The target is a bacterial protein containing an HNH nuclease domain, and the sequence used here may be just one domain of it.

Target sequence: MAVSTETRAIVRVAFGGRCGYCGVSETSVGGELEVDHFHPLAAGGSDDIENLVYACTACNRFKGDYAPAHDAPESLRLLRPQRDDFGAHVEETVHGRLIGLTPRGWFHIQRLHLNRP

Starting binder, a nanobody: QVQLQQSGGGLVQAGGSLRLSCAASGRTFSRRAMGWFRQAPGKEREFVGGIAPDADFITYADSVRGRFTISRDDAKATVYLQMNSLKPEDTAVYYCATASYLILLLSGEGASIWGQGTQVTVSS

A model of the two together, with the target as the first chain:
């Protein structure tokens, strides 16, 4: 059990019941989502709330243990929900597909396969 | 681009009520969290409360819980702060802010879009 029930509840409220990576609502998927470590435990990440993301199963699966090299360019870094305003990097079209407004936004969409069928 | 226009505020006697409004204009992002902050003279800005998009996830600072209520009207792209049982300690400039997620507002570092501020003065 990675995080306490209390910590999970705090994270769920902080993300408004939505996936921090793709925005899908827990209502749409029919149940509570998962708690993901933005900086993976395998790469030295912590259990601090600032490193925890409410995430749907698909985003969690595609992200896996991804951790860019320390000197990787910004264009190869996933958006961090605790520090990056998602709307500055990503926009949803009228047909429900996502487009990148910045190179990081596109990387985020592509790396996590956010436009999956 | 989202821009926030605040309204409401003013002078009120202790024990009274006020309602503040914060309307978003420009491009509308229905998935945005909205929050209220306040800053009294000589004090640091403090979080008052926030509301997540299209869900009933709402959180309040302990100092206002039970007295203040946040609501939103997504059709009008407007968030409200209903302030009841006002105390002189509630005197401050109130700001609304928006971010993709409520966590960004709670962190204190994440909001990049702010309203212009509205003065609330509570006299004893």
């Amino acid at each position: 059990m990675a995080v306490s029930t209390e910590t999970r509840a705090i994270v769920r409220v902080a993300f408004g019941g939505r996936c921090g990576y793709c925005g899908v609502s827990e209502t749409s998927v029919g149940g509570e989502l998962e708690v993901d470590h933005f900086h993976p435990l395998a790469a030295g990440g912590s259990d601090d709330i600032e490193n925890l993301v409410y995430a749907c199963t698909a985003c969690n699966r595609f992200k896996g243990d991804y951790a860019p090299a320390h000197d990787a360019p910004e264009s190869l870094r996933l958006l961090r929900p605790q520090r990056d305003d998602f709307g500055a990097h990503v926009e949803e079209t009228v047909h429900g597909r996502l487009i990148g407004l910045t190179p990081r936004g596109w990387f985020h969409i592509q790396r996590l396969h956010l436009n999956r069928p | 681009q989202v821009q926030l226009q605040q309204s409401g505020g003013g002078l009120v006697q202790a024990g009274g009520s006020l309602r503040l409004s914060c309307a978003a204009s420009g491009r509308t992002f229905s998935r945005r969290a909205m929050g209220w902050f306040r800053q009294a003279p000589g004090k640091e800005r403090e979080f008052v409360g926030g509301i997540a998009p299209d869900a009933d996830f709402i959180t309040y600072a302990d100092s206002v819980r039970g007295r203040f209520t946040i609501s939103r009207d997504d059709a009008k792209a407007t968030v409200y702060l209903q302030m009841n049982s006002l105390k002189p300690e509630d005197t401050a400039v109130y700001y609304c802010a928006t971010a993709s997620y409520l966590i960004l507002l709670l962190s204190g570092e994440g909001a990049s879009i702010w309203g212009q501020g509205t003065q609330v003065t509570v006299s004893s």

The site combines helical and loop residues. One side runs from the target's R12 through V13, A14 and F15 into a glycine-rich loop. The other is a largely polar stretch from P81 to G87, and I49 and E50 lie nearby. Numbering is sequential along each chain, with no antibody scheme applied. Every structure and outcome here is a computed prediction, and none comes from an experiment.

The nanobody starts with F57, in CDR2, against the target's R12, V13, G16 and G17, while R32, in CDR1, forms a salt bridge with the target's D85. CDR3 supplies most other contacts, through S100 to L104 and L106. Each variant is built on the best design so far, the incumbent, and compared with it.

We begin in CDR3 with L104V, which is predicted to leave stability about the same. Leucine lies along the target's P81 to D85, whereas the shorter valine touches only Q82, and the binder's S100 loses its hydrogen bond to the target's G87. Leucine's broad contact with this polar stretch apparently adds little. The starting design remains the incumbent.

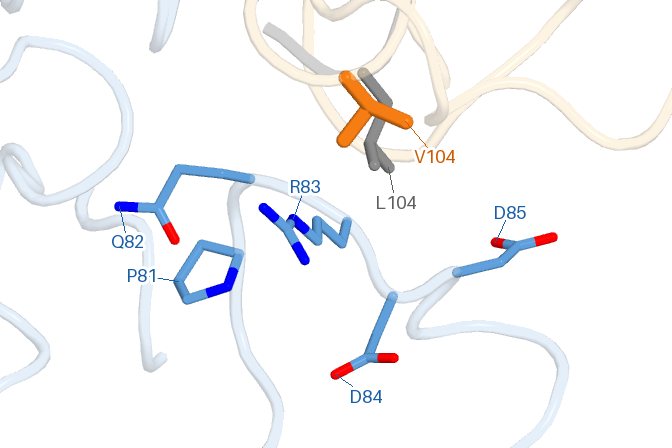
L104V beside target residues P81 to D85, with the old side chain gray, the new one orange and the target blue. These views use one predicted model apiece and draw its polar contacts as dashes; some don't hold up in repeat predictions, and the text doesn't count them.

A99Y, also in CDR3, is predicted to destabilize the complex greatly. Alanine only grazes the target's D85, and with tyrosine the binder has no reliable placement. A large ring may not fit at the base of the loop, though there are no new contacts to confirm that.

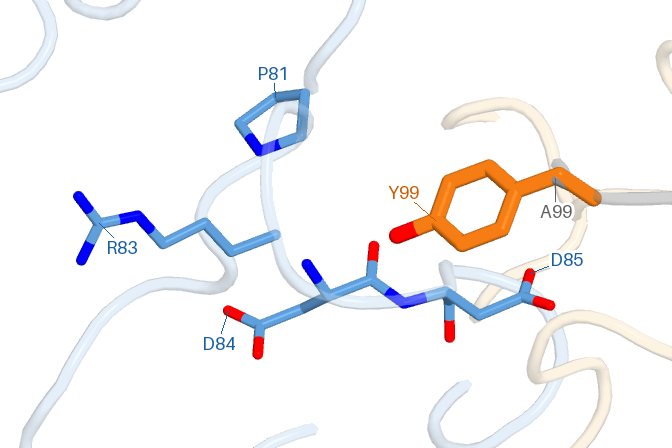
A99Y laid onto the earlier design's pose, near target residues P81, R83, D84 and D85.

Over in CDR2, F57Q is expected to hurt badly. Phenylalanine covers the target's R12, V13, G16 and G17, and glutamine yields no trustworthy pose. Glycines leave backbone exposed for a flat ring to rest on, and a flexible amide is probably a poor substitute.

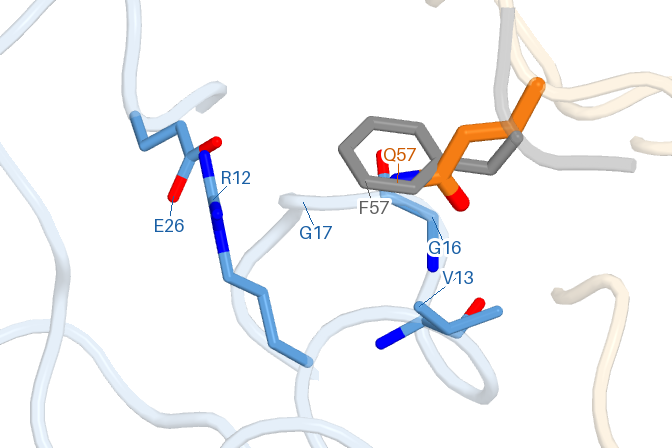
F57Q with target residues R12, V13, G16, G17 and E26.

With L102K, the prediction is again a much less stable complex. This CDR3 leucine sits against the target's A14, and with lysine the binding mode becomes uncertain. A charge may be costly beside that small nonpolar side chain.

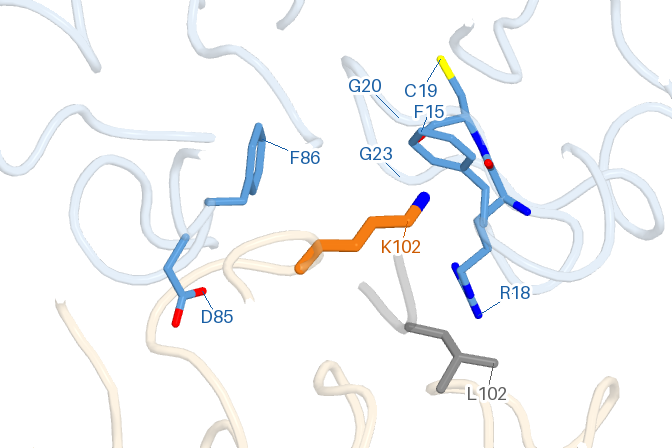
L102K laid onto the earlier design's pose, with target residues including F15, R18, C19 and F86.

F57L, L104E and S107Y together are predicted to destabilize the complex severely. They remove the ring from the target's glycine loop, put an acid where leucine met D84 and D85, and enlarge a CDR3 serine that brushed Q82. No dependable pose emerges, and we cannot separate their effects.

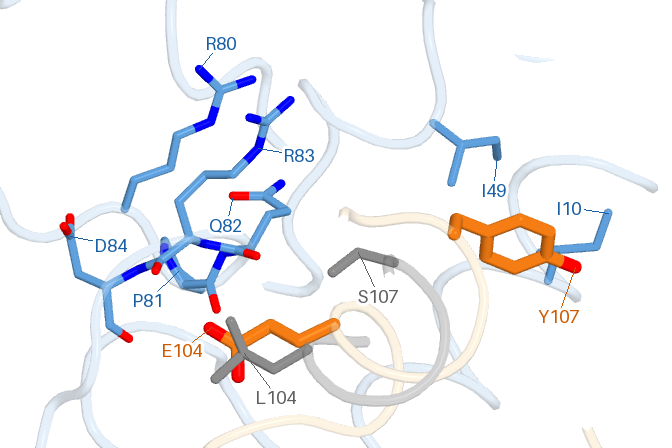
L104E and S107Y, with target residues including I49 and P81 to D84.

L106I with E109K, both in CDR3, is expected to help. Isoleucine keeps leucine's contact with the target's A14. The binder's E109 had no lasting partner, but lysine forms a salt bridge with the target's E50. That charge pairing is the likelier explanation, although neither edit is tested alone. Both carry forward in the new incumbent.

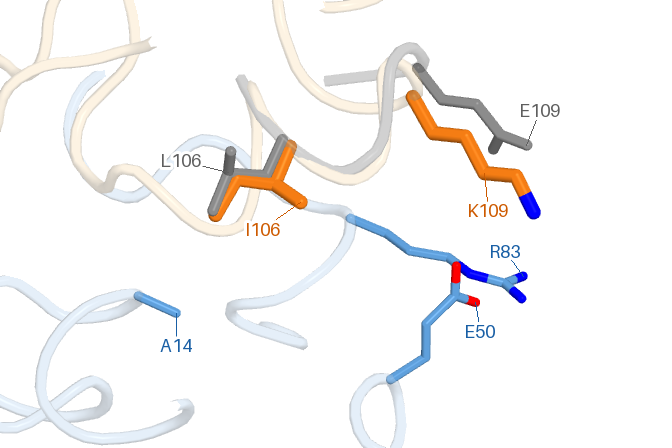
L106I and E109K with target residues A14, E50 and R83.

Combining A99W, S100H and L104Y is expected to hurt a great deal. Rings replace the alanine near the target's D85, the serine that hydrogen-bonds to D85, F86 and G87, and the leucine along Q82 to D85. The model cannot settle on a pose, possibly because so much bulk crowds one stretch of the target.

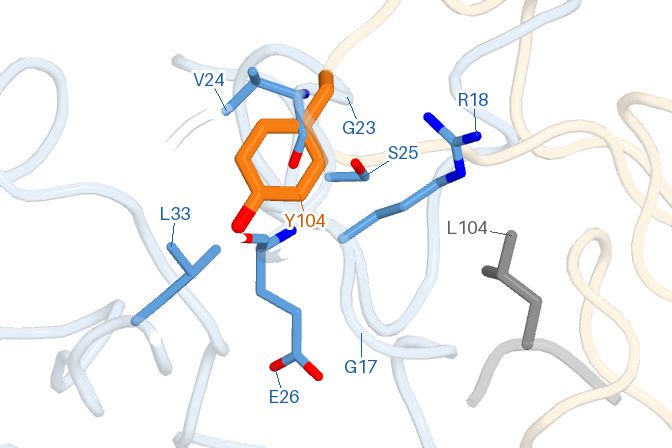
L104Y laid onto the earlier design's pose, with target residues including G17, R18 and G23 to E26.

A large predicted destabilization follows from Y101N, I103V and I106Y. The binder's Y101 lay against the target's F15, G20 and F86 and hydrogen-bonded to the C19 backbone. Asparagine trades all that for a hydrogen bond to the P81 backbone. Valine preserves the contacts of I103, but Y106 loses hold of the target's A14, and neighboring S100 and L102 shed contacts too. Losing the ring at 101 is a plausible cause, though it is not isolated.

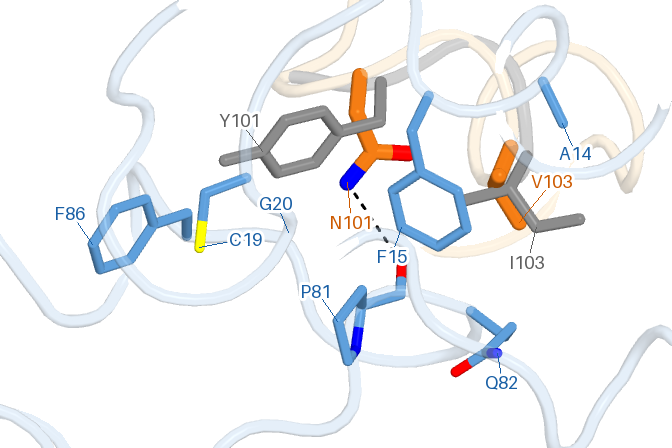
I103V and Y101N with target residues A14, F15, C19, G20, P81, Q82 and F86.

F57Q paired with S100T is predicted to leave the complex far less stable, with no credible pose. Threonine adds a methyl group where serine bonds to the target's D85 to G87. Since F57Q did similar damage alone, we learn little about threonine.

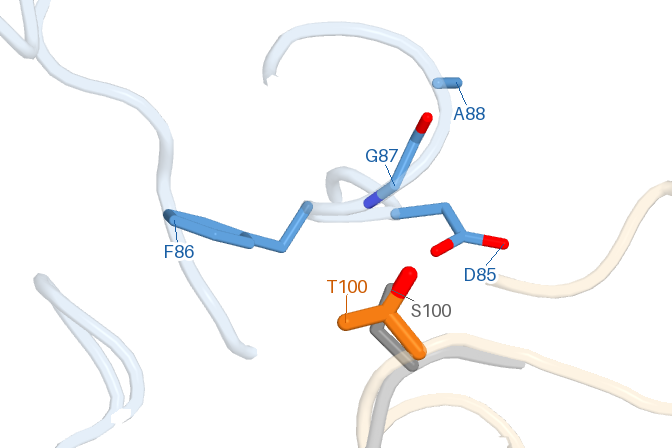
S100T laid onto the earlier design's pose, beside target residues D85 to A88.

Next come I58P, L102V and G110A, which are expected to hurt heavily. The binder's I58 skims the target's V13, L102 now contacts V13 and A14 and bonds to the A14 backbone, and G110 lies lightly against R83 and D85. The variant cannot be placed reliably. Each edit restricts backbone freedom, so altered loop shapes are one possibility.

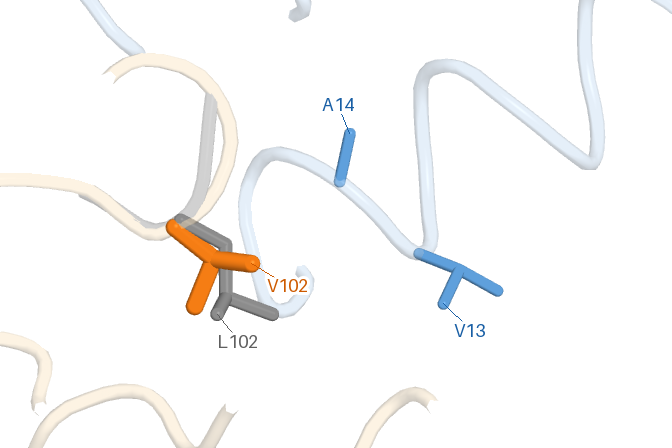
L102V beside target residues V13 and A14.

F57R on its own is predicted to destabilize the complex sharply, and its pose is unresolved. Arginine would bring positive charge toward the target's R12. Neutral glutamine also fared badly, however, so the simpler inference is that this patch favors phenylalanine's nonpolar ring.

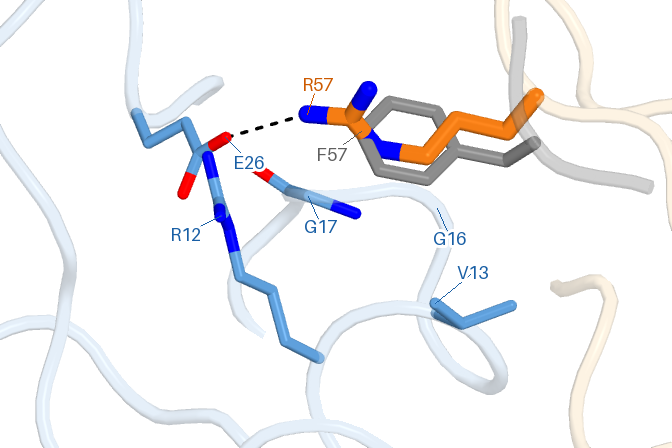
F57R with target residues R12, V13, G16, G17 and E26.

For F57G, S100T and L104P, we expect a major loss of stability. Glycine removes the side chain covering the target's V13 and glycine loop, threonine adds a branch beside F86, and proline stiffens the backbone near Q82. No convincing pose remains, and losing F57 could be reason enough.

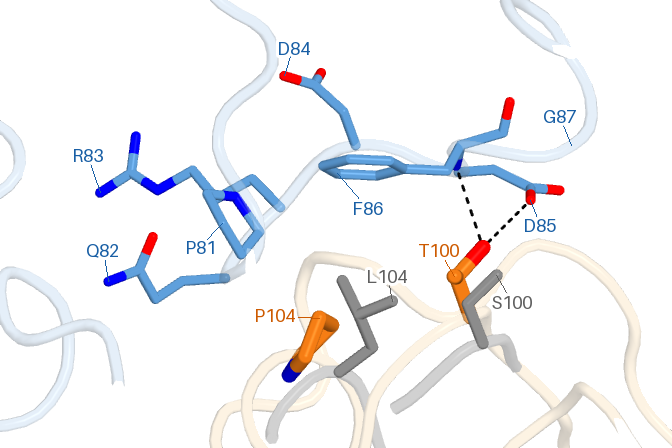
L104P and S100T along target residues P81 to G87.

L104G alone is predicted to stabilize the complex substantially. Leucine's contact with the target's Q82 to D85 shrinks to a faint touch on P81 and Q82, and the binder's S100 loses its hydrogen bonds to D85 and G87. In exchange, the binder's Y101 reaches the target's P81, and S112 rests on D85 and hydrogen-bonds to it. Shortening to valine made no difference, so glycine's backbone freedom, or its complete lack of a side chain, may let CDR3 settle differently. This becomes the incumbent.

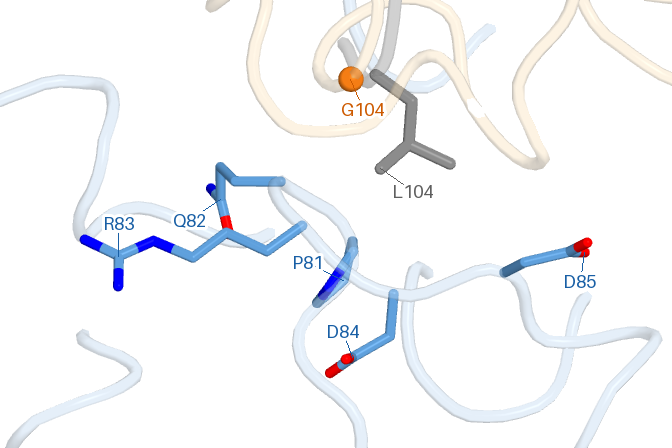
L104G beside target residues P81 to D85.

Adding I58T, S107I and S112L is expected to help. Threonine, like isoleucine before it, only skims the target's V13. At 107, a hydrogen bond to the target's Q82 backbone gives way to packing against E50 and Q82. L112 stays against D85 without serine's hydrogen bond, and the binder's S100 gains one to the D84 backbone. Broader packing may outweigh the lost bonds, but the credit belongs to the set, and all three edits enter the incumbent.

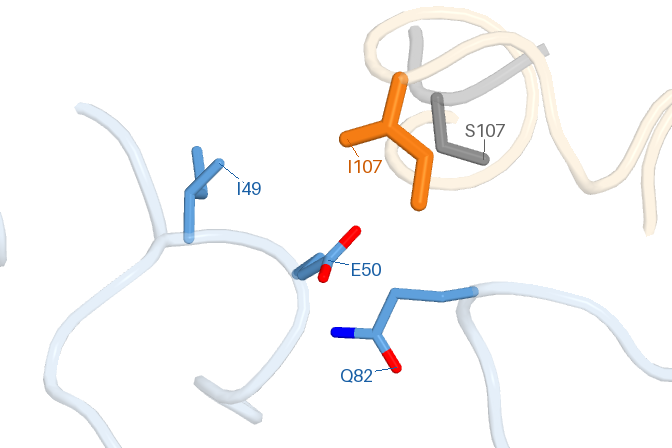
S107I with target residues I49, E50 and Q82.

A52G, Y101W and I106M are predicted to destabilize the complex. Glycine gives up a slight CDR2 contact with the target's G16, and methionine still meets A14. Tryptophan covers the same residues as tyrosine but lacks the hydroxyl, and the bond to the target's C19 backbone disappears. That may matter, but contacts also shift elsewhere, with the binder's G110 and L112 losing theirs and A111 gaining one. The incumbent stays.

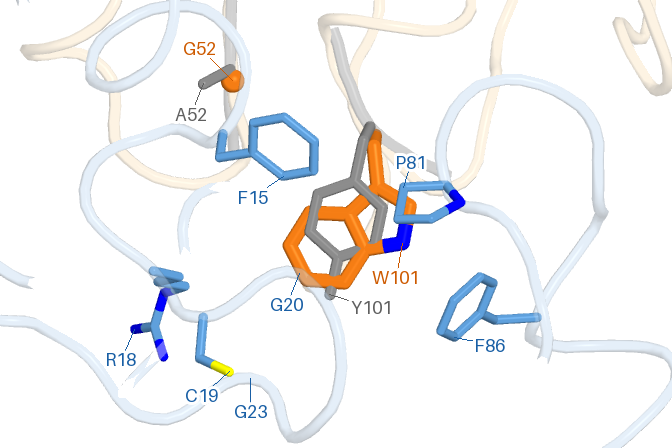
Y101W and A52G, with target residues including F15, C19, G20, P81 and F86.

I103H with G104A is expected to hurt considerably. Histidine keeps the backbone bond to the target's A14 and hydrogen-bonds to the I49 backbone, but loses isoleucine's packing on I49 and P81. Alanine restores a side chain against Q82, and the binder's G110 and L112 again lose their contacts. A polar ring in a nonpolar niche, the loss of glycine, or both could be responsible.

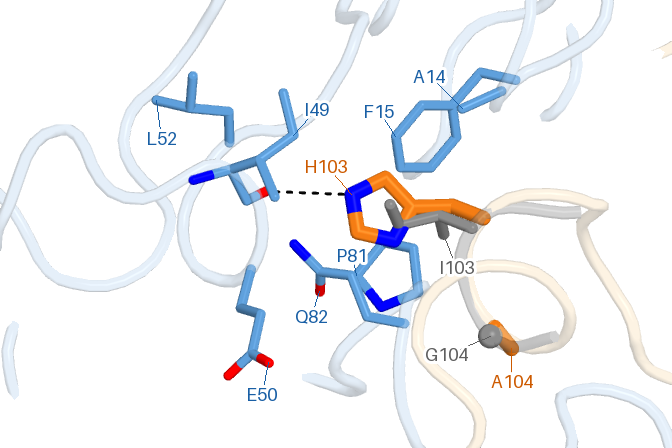
I103H and G104A, with target residues including A14, F15, I49, P81 and Q82.

The best design overall therefore carries I58T, L104G, L106I, S107I, E109K and S112L. It is predicted to bind far better than the start, with a confidently modelled interface.

Final sequence: QVQLQQSGGGLVQAGGSLRLSCAASGRTFSRRAMGWFRQAPGKEREFVGGIAPDADFTTYADSVRGRFTISRDDAKATVYLQMNSLKPEDTAVYYCATASYLIGLIIGKGALIWGQGTQVTVSS

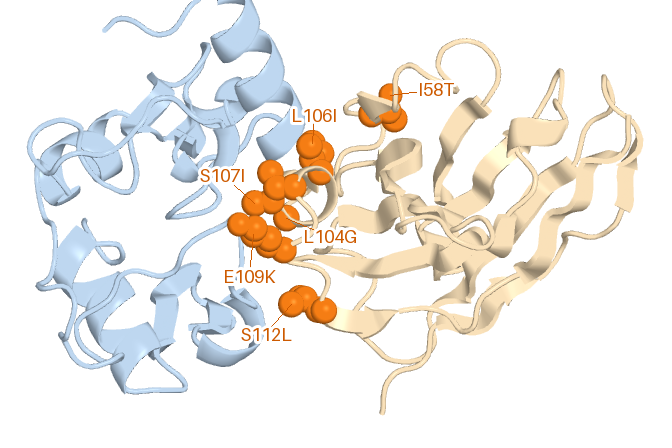
The whole final complex, with the target pale blue, the binder pale orange and side chains that differ from the start as orange spheres.

So what does this target want from a binder? The predictions favor phenylalanine at binder position 57, over the target's V13 and glycine loop, and tyrosine at 101, covering F15 and F86 while bonding to the C19 backbone. They favor aliphatic side chains at 102, 103 and 106 around the target's A14, with backbone hydrogen bonds from 102 and 103. Along the polar stretch, the best design keeps a small serine at 100 and R32 paired with the target's D85, and glycine at 104 is the clearest single gain.

On evidence from combined edits, the predictions also favor lysine at 109 opposite the target's E50, and nonpolar side chains at 107 and 112. They argue against glutamine or arginine at 57, lysine at 102 and a bulky ring at 99. At 104, they favor leaving room over adding contact.